User: The target is a nucleotidyltransferase domain-containing protein from Alloalcanivorax.

Target sequence: MGHDLDALVKLLRDTLTDLRAVFLFGSAADHSDGEDSDLDIALLGDRPLDPLLLWDLSSTLAGKAGRSVDLVDLRQASTVMKYQVVSKGRILWQADHAGDLFVSAAQREYWDWEIIRRPIIERIRETGSVYGR

Starting antibody Fv, numbered sequentially along each chain: VH: DVQLQESGPSLVKPSQTLSLTCSVTGDSINRNFWSWIRKFPGNRLEYMGYVYEKEGNQYNPSLKSRISITRDTSKNQYYLDLNSVTTEDTATYYCANIPLSYWGQGTLVTVSA VL: DIVLTQSPATLSVTPGNSVSLSCRASQSVSLLLHWYQQKSHESPRLLIKAADDLESGIPSRFSGSGSGTDFTLSINSVETEDFGMYFCQQSLNGPLTFGGGTKLEIK

The two are predicted to dock like this:
């Protein structure tokens, strides 16, 4: 939202030639943000992004948007963070189906991580509908 | 409010290690990026590298394995070590935050036999 | 490395006139091009970030424009305190690089 989200996405695409998808997440994505809260944007590229470049881009975007911008590199994000972005966020832009494929992969990775972490009995009780369940 | 100040020797002999200190007040060096830049005679500026709070330094490849940038958060200082200097390393050395808004006043280091 | 070429190398101007300084990048840097002023015996001072974003406390007679490979710093009605060196700097690719500078001097 913020009606310059398209302009921010255009700047990101013009700057990052390996960019495959852009997500909005956090309070702005679920429409619970305050009027001048941070914009949380996640980036998916072919390769991990340099931390300094991410910082400089976030500062540049903030200047253009008039509000704070946080950038997350999905190539370097934790399984939990990736899941939060894909489950509570939305795609602002993607090349081909790269964002959609990433959503599927992140959801699958999170489910595998959950199974390993939980005791077997607890998982069966909470996924008792696993047979279609 | 943020102030940076370089300190260290003004004269270093060839083949020695140039060691400089940047003292920071008004902000904590355990956050963000902190860098070293040098200005050669003739007004050419060269970015040397940075130290980053979480892990990771980035160095200008032109300095290869000669450079090390480290920090001491208890003293709120960060450091430049440049090994095996030659007369071509004679320059004014600056410390600066990123996005290069606050710079130290600079310290001239001459490398001479 | 991204090479930034500044022109002219020296620009002589009478106070009150306007000038434009050029910075050309060897490849696109998008909007990640910044301008600095350095007067004699002083540290560089950030004037403009991200091509056209005037830094707080910088007089409005300074402005920037451009994107990609071609950038311009403009000074409308040059004042005597404006004389000195001007550098552009890119932050898209490591290592960060600076242009060779333009010296603005009194005519």
């Amino acid at each position: 939202m913020g009606h310059d989200l398209d302009a921010l996405v255009k700047l990101l695409r013009d700057t990052l030639t390996d960019l495959r998808a852009v997500f909005l997440f956090g309070s702005a994505a679920d429409h619970s943000d305050g009027e001048d809260s941070d914009l949380d944007i996640a980036l998916l590229g072919d390769r991990p992004l340099d931390p300094l470049l991410l910082w400089d881009l976030s500062s540049t975007l903030a200047g253009k948007a008039g509000r704070s911008v946080d950038l997350v590199d999905l190539r370097q994000a934790s399984t939990v963070m990736k899941y939060q972005v894909v489950s509570k966020g939305r795609i602002l832009w993607q090349a081909d189906h790269a964002g959609d494929l990433f959503v599927s992969a992140a959801q699958r990775e999170y489910w595998d991580w959950e199974i390993i972490r939980r005791p077997i009995i607890e998982r069966i009780r909470e996924t008792g509908s696993v047979y279609g369940r | 409010d943020v102030q940076l100040q370089e300190s260290g020797p003004s004269l270093v002999k060839p083949s020695q290690t140039l060691s400089l200190t940047c003292s920071v007040t008004g902000d904590s060096i355990n956050r963000n990026f902190w860098s070293w830049i040098r200005k050669f005679p003739g007004n050419r500026l060269e970015y040397m590298g940075y130290v980053y709070e979480k892990e990771g330094n980035q160095y200008n490849p032109s300095l290869k394995s000669r450079i090390s940038i480290t920090r001491d958060t208890s003293k709120n200082q960060y450091y430049l070590d440049l090994n095996s200097v030659t007369t071509e390393d004679t320059a004014t050395y600056y410390c600066a935050n990123i996005p290069l808004s606050y710079w130290g006043q600079g310290t001239l280091v001459t490398v001479s036999a | 490395d991204i090479v930034l070429t500044q022109s002219p190398a020296t620009l002589s101007v009478t106070p009150g006139n306007s000038v434009s300084l050029s910075c050309r990048a060897s490849q696109s840097v998008s909007l990640l091009l910044h301008w600095y002023q350095q007067k004699s015996h002083e540290s560089p001072r950030l004037l403009i970030k991200a091509a056209d974003d005037l830094e707080s406390g910088i007089p409005s007679r300074f402005s920037g424009s451009g994107s990609g490979t071609d950038f311009t710093l403009s000074i409308n009605s040059v004042e005597t305190e404006d004389f000195g060196m001007y550098f552009c700097q890119q932050s898209l690719n490591g290592p960060l690089t600076f242009g060779g500078g333009t010296k603005l001097e009194i005519k």

Every structure and outcome here is a model's prediction, not a laboratory measurement.

What does H:p.Tyr50Phe + H:p.Tyr52Phe do, with H: and L: marking the antibody's chains and target residues unprefixed?

Expert: In CDR-H2, H:Tyr50 hydrogen-bonds to Asp50 and packs against Leu52, while H:Tyr52 touches Pro51. Predicted binding is far weaker, with no reliable pose. One or both lost hydroxyls may matter.

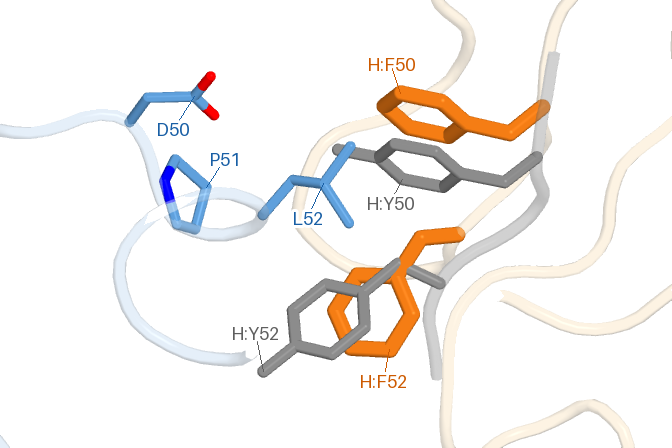
H:p.Tyr50Phe + H:p.Tyr52Phe near Asp50, Pro51 and Leu52, with old side chains gray, new ones orange and target residues blue. Dashes in these pictures mark polar contacts in a single prediction; the text counts only contacts that most of the models share.

User: And H:p.Asn57Thr + H:p.Pro99Gly?

Expert: H:Asn57 has no steady contact, and H:Pro99 in CDR-H3 rests on Trp55. The variant is superior by the score and becomes the baseline. H:Thr57 also makes no steady contact, H:Gly99 only grazes Trp55, and H:Phe33 loses that residue. The contacts don't explain the gain.

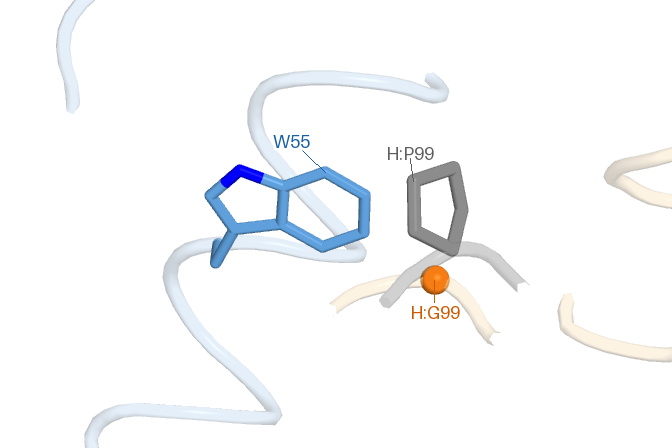
H:p.Pro99Gly beside Trp55.

User: What about H:p.Ile98Ala + L:p.Asn93Ser?

Expert: H:Ile98 packs against Leu52 and Trp55, while L:Asn93 in CDR-L3 lacks a steady partner. Predicted binding is stronger, so both substitutions are kept. H:Ala98 retains only Trp55, and L:Ser93 remains unengaged. Trp55 gains a hydrogen bond from H:Asn32 and regains H:Phe33, perhaps because alanine leaves it room to settle.

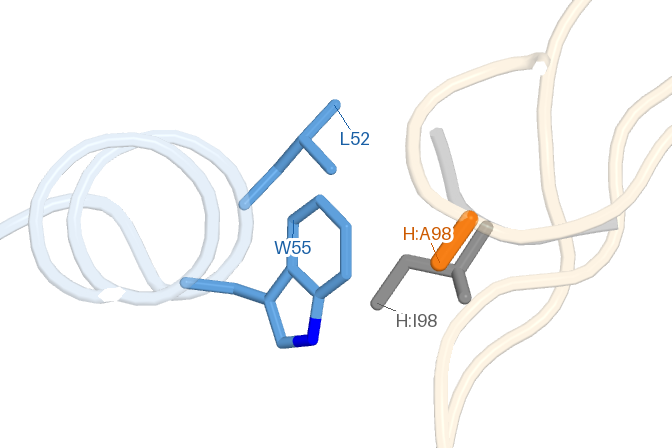
H:p.Ile98Ala with Leu52 and Trp55.

User: How does H:p.Gly99Arg + L:p.Leu32Trp fare?

Expert: H:Gly99 brushes Trp55, and L:Leu32 in CDR-L1 lies against Leu57 and Thr60. This variant is far inferior by the score and has no dependable pose. Either larger side chain could crowd the target's helix.

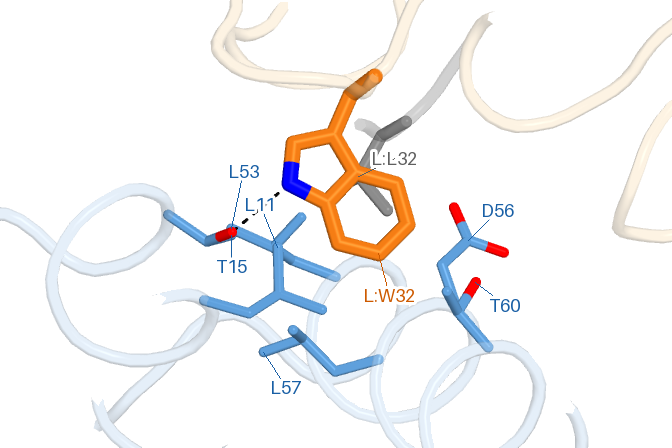
L:p.Leu32Trp among Leu11, Thr15, Leu53, Asp56, Leu57 and Thr60.

User: And H:p.Phe33Asn + L:p.Asp53Val?

Expert: H:Phe33 in CDR-H1 covers Pro51, Leu52 and Trp55, and L:Asp53 in CDR-L2 forms a salt bridge with Lys64. Predicted binding is much weaker, and the pose is uncertain. Losing the hydrophobic cover, the charge pair or both could be responsible.

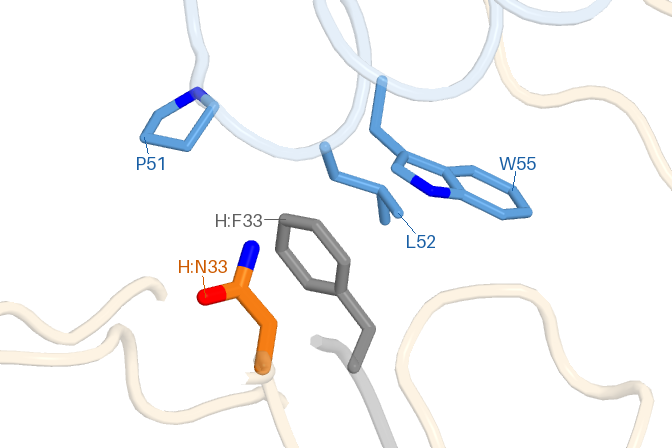
H:p.Phe33Asn facing Pro51, Leu52 and Trp55.

User: What happens with H:p.Phe33Tyr + L:p.Leu32Val?

Expert: H:Phe33 spans Pro51, Leu52 and Trp55, while L:Leu32 reaches Leu57 and Thr60. The pair is inferior by the score. H:Tyr33 loses Pro51, and the shorter L:Val32 touches Asp56 instead of its former partners. H:Tyr47 meets Leu52 and L:His34 bonds to Asp56, but the H:Asn32 hydrogen bond and L:Asp53 salt bridge disappear, suggesting a shifted fit.

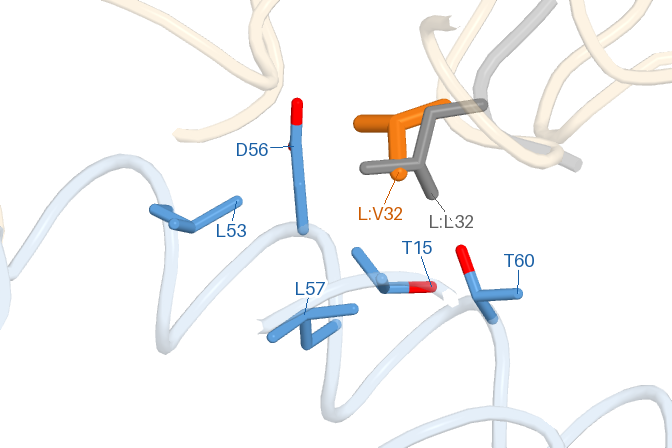
L:p.Leu32Val near Thr15, Leu53, Asp56, Leu57 and Thr60.

User: And L:p.Ser30His + L:p.Leu32His?

Expert: L:Ser30 hydrogen-bonds to Thr15, and L:Leu32 packs against Leu57 and Thr60. Far weaker binding is predicted, without a trustworthy pose. Histidine may be too bulky to replace the serine, or too polar to replace the leucine.

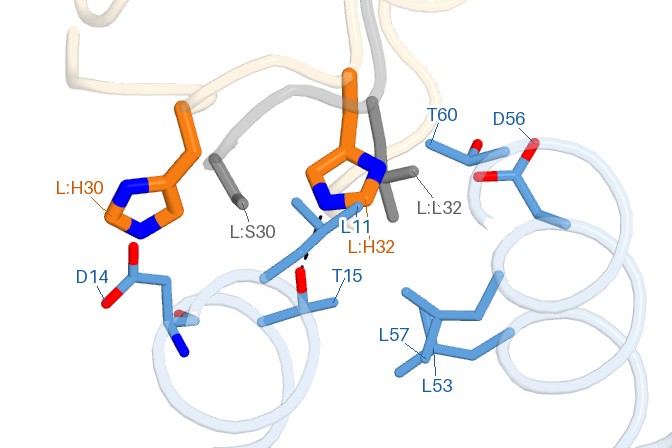
L:p.Ser30His + L:p.Leu32His amid Leu11, Asp14, Thr15, Leu53, Asp56, Leu57 and Thr60.

User: What about L:p.Leu31Ser + L:p.Asp52Asn?

Expert: L:Leu31 sits against Leu11, and L:Asp52 pairs with the charge of Lys64. Predicted binding is weaker. L:Ser31 hardly reaches Leu11, and neutral L:Asn52 offers Lys64 only a hydrogen bond. Both losses plausibly contribute.

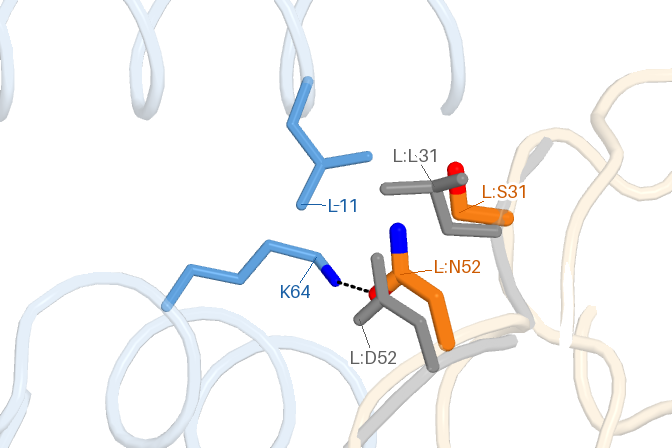
L:p.Leu31Ser + L:p.Asp52Asn with Leu11 and Lys64.

User: How about L:p.Ala50Thr + L:p.Leu96Ile?

Expert: L:Ala50 touches Thr60 and makes a backbone hydrogen bond with Lys64, while L:Leu96 packs against Leu52. By the score, the variant is inferior. L:Thr50 keeps Thr60 but loses the bond, L:Ile96 only skims Leu52, and the L:Asp53 salt bridge goes. Branching near the backbone may fit poorly at either site.

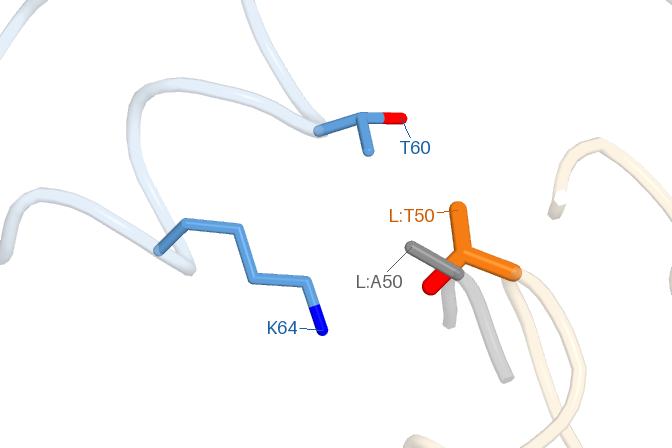
L:p.Ala50Thr beside Thr60 and Lys64.

User: And H:p.Tyr50Phe + H:p.Gly99Thr?

Expert: In this baseline, H:Tyr50 packs against Leu52 without its original Asp50 bond, and H:Gly99 grazes Trp55. Predicted binding is much weaker. H:Phe50 still meets Leu52, and H:Thr99 rests on Trp55, so the contacts leave the drop unexplained.

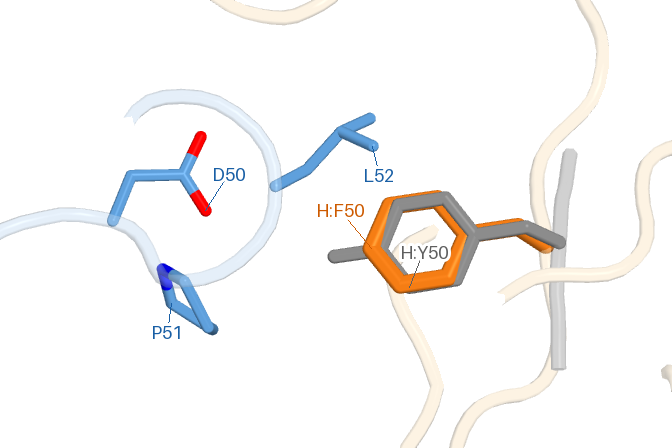
H:p.Tyr50Phe near Asp50, Pro51 and Leu52.

User: What does H:p.Phe33Arg + L:p.Ser30Asp do?

Expert: H:Phe33 covers Pro51, Leu52 and Trp55, and L:Ser30 bonds to Thr15. The result is far inferior by the score, with no credible pose. Arginine probably suits that hydrophobic patch poorly, and aspartate might be repelled by nearby Asp14.

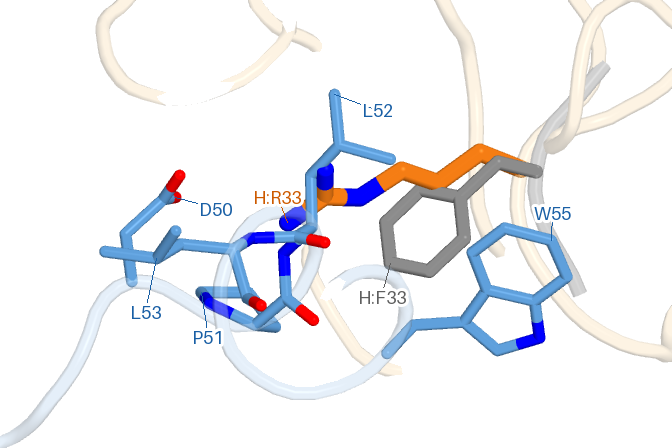
H:p.Phe33Arg laid onto the earlier design's pose, with Asp50, Pro51, Leu52, Leu53 and Trp55.

User: And L:p.Lys49Asn + L:p.Leu92Arg?

Expert: Framework residue L:Lys49 brushes Ser59, while L:Leu92 lightly touches Thr15 and Leu53. Binding is predicted to be far weaker. L:Asn49 has no steady contact. L:Arg92 packs against Thr15 and bonds to its backbone, and L:Leu32 also meets Thr15. Burying arginine's charge might cost more than those contacts repay.

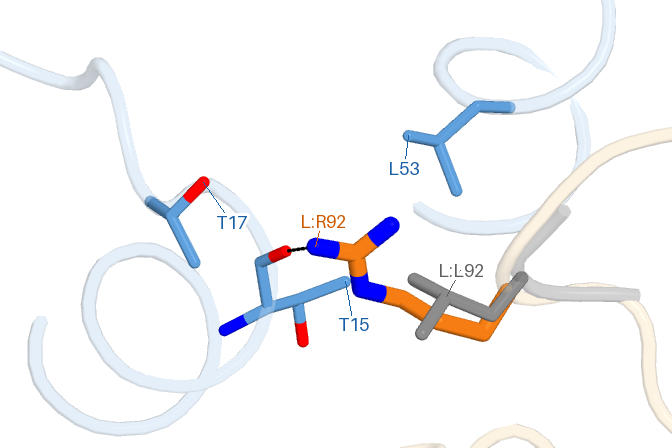
L:p.Leu92Arg near Thr15, Thr17 and Leu53.

User: What about H:p.Phe33Leu + H:p.Gly99Leu?

Expert: Both original residues meet Trp55, H:Gly99 only faintly, and H:Phe33 also covers Pro51 and Leu52. Predicted binding is essentially unchanged, and the baseline stays. H:Leu33 gives up Trp55, while H:Leu99 reaches Trp55, Asp56 and Ser59. L:His34 and L:Ser91 gain contacts with Asp56, but H:Asn32 and H:Ala98 lose Trp55, and the L:Asp53 salt bridge breaks. Gains and losses seem to cancel.

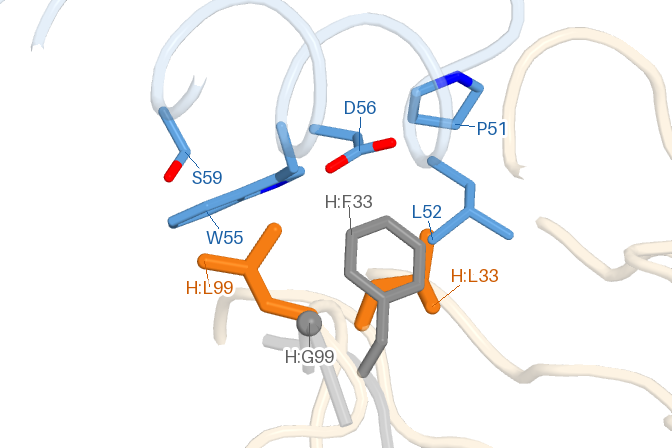
H:p.Phe33Leu + H:p.Gly99Leu with Pro51, Leu52, Trp55, Asp56 and Ser59.

User: How does H:p.Gln58Gly + L:p.Leu31Phe fare?

Expert: H:Gln58 skims Asp50, and L:Leu31 packs against Leu11. Stronger binding is predicted, making this the baseline. H:Gly58 has no steady contact, but L:Phe31 reaches Leu11, Leu57, Thr60, Leu61 and Lys64, and L:Lys49 gains Thr60. The ring likely fills a largely hydrophobic groove between helices, though its effect isn't isolated.

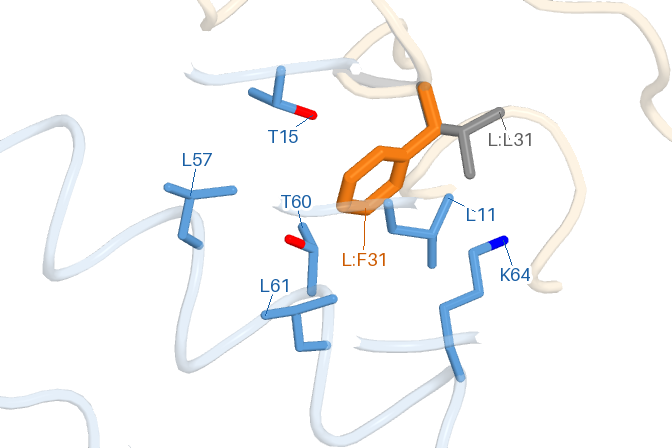
L:p.Leu31Phe among Leu11, Thr15, Leu57, Thr60, Leu61 and Lys64.

User: And H:p.Tyr50Arg + H:p.Tyr52Trp?

Expert: H:Tyr50 lies against Leu52, and H:Tyr52 now just brushes Pro51. The score puts this variant as far inferior, and no reliable pose emerges. A charge beside Leu52 or extra bulk beside Pro51 may disrupt the fit.

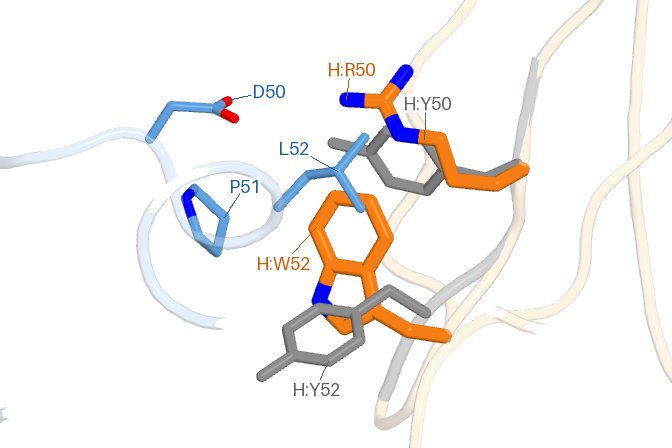
H:p.Tyr50Arg + H:p.Tyr52Trp laid onto the earlier design's pose, near Asp50, Pro51 and Leu52.

User: What about H:p.Tyr50Phe + H:p.Tyr52Lys?

Expert: Again the tyrosines start against Leu52 and, lightly, Pro51. Predicted binding is weaker, although H:Phe50 keeps Leu52 and H:Lys52 packs against Pro51. Every variant lacking the H:Tyr50 hydroxyl loses ground, hinting that it matters, but each carries another substitution too.

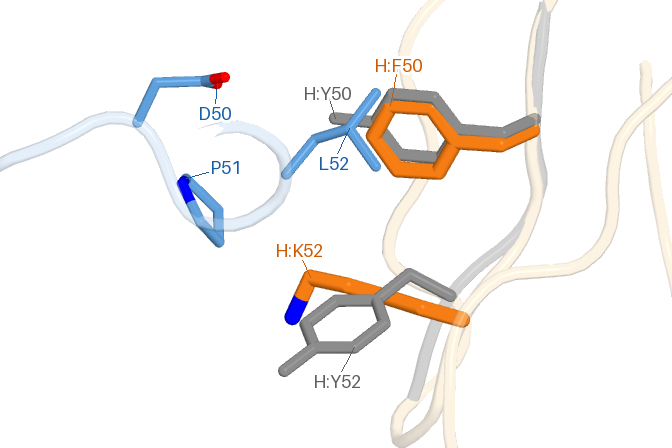
H:p.Tyr50Phe + H:p.Tyr52Lys beside Asp50, Pro51 and Leu52.

User: Which design is best overall, and what does this target want?

Expert: The best carries H:p.Asn57Thr + H:p.Gln58Gly + H:p.Ile98Ala + H:p.Pro99Gly + L:p.Leu31Phe + L:p.Asn93Ser. Its predicted binding is far stronger than the starting design's, with a confidently modelled interface.

Final sequence: VH: DVQLQESGPSLVKPSQTLSLTCSVTGDSINRNFWSWIRKFPGNRLEYMGYVYEKEGTGYNPSLKSRISITRDTSKNQYYLDLNSVTTEDTATYYCANAGLSYWGQGTLVTVSA VL: DIVLTQSPATLSVTPGNSVSLSCRASQSVSFLLHWYQQKSHESPRLLIKAADDLESGIPSRFSGSGSGTDFTLSINSVETEDFGMYFCQQSLSGPLTFGGGTKLEIK

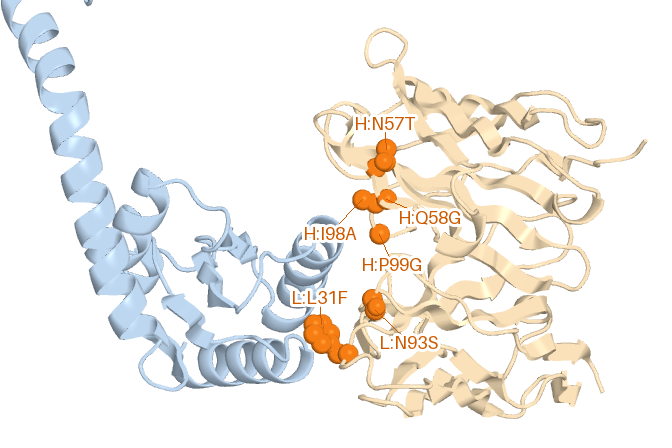
The final complex, with the target pale blue, the binder pale orange and side chains that differ from the start as orange spheres.

The predictions favor hydrophobic cover on two mostly helical patches. Around Pro51, Leu52 and Trp55, that means aromatic H:Phe33 and H:Tyr50, aliphatic L:Leu96 and small H:Ala98. Glycine suits H:99, though leucine is tolerated alongside H:Leu33. Around Leu11, Leu57, Thr60 and Leu61, it means a ring at L:31, leucine at L:32 and compact L:Ala50.

They also favor matched polar partners: L:Asp52 and L:Asp53 for Lys64, and hydrogen bonds from L:Ser30 to Thr15, L:Ser91 to Asp56, L:Lys49 to Ser59 and H:Asn32 to Trp55.

Because substitutions come in pairs, individual effects remain inferences. With that caveat, the predictions argue against charged or strongly polar side chains on the hydrophobic patches, replacing L:Leu32 or the CDR-H2 tyrosines, and neutralizing the aspartates facing Lys64.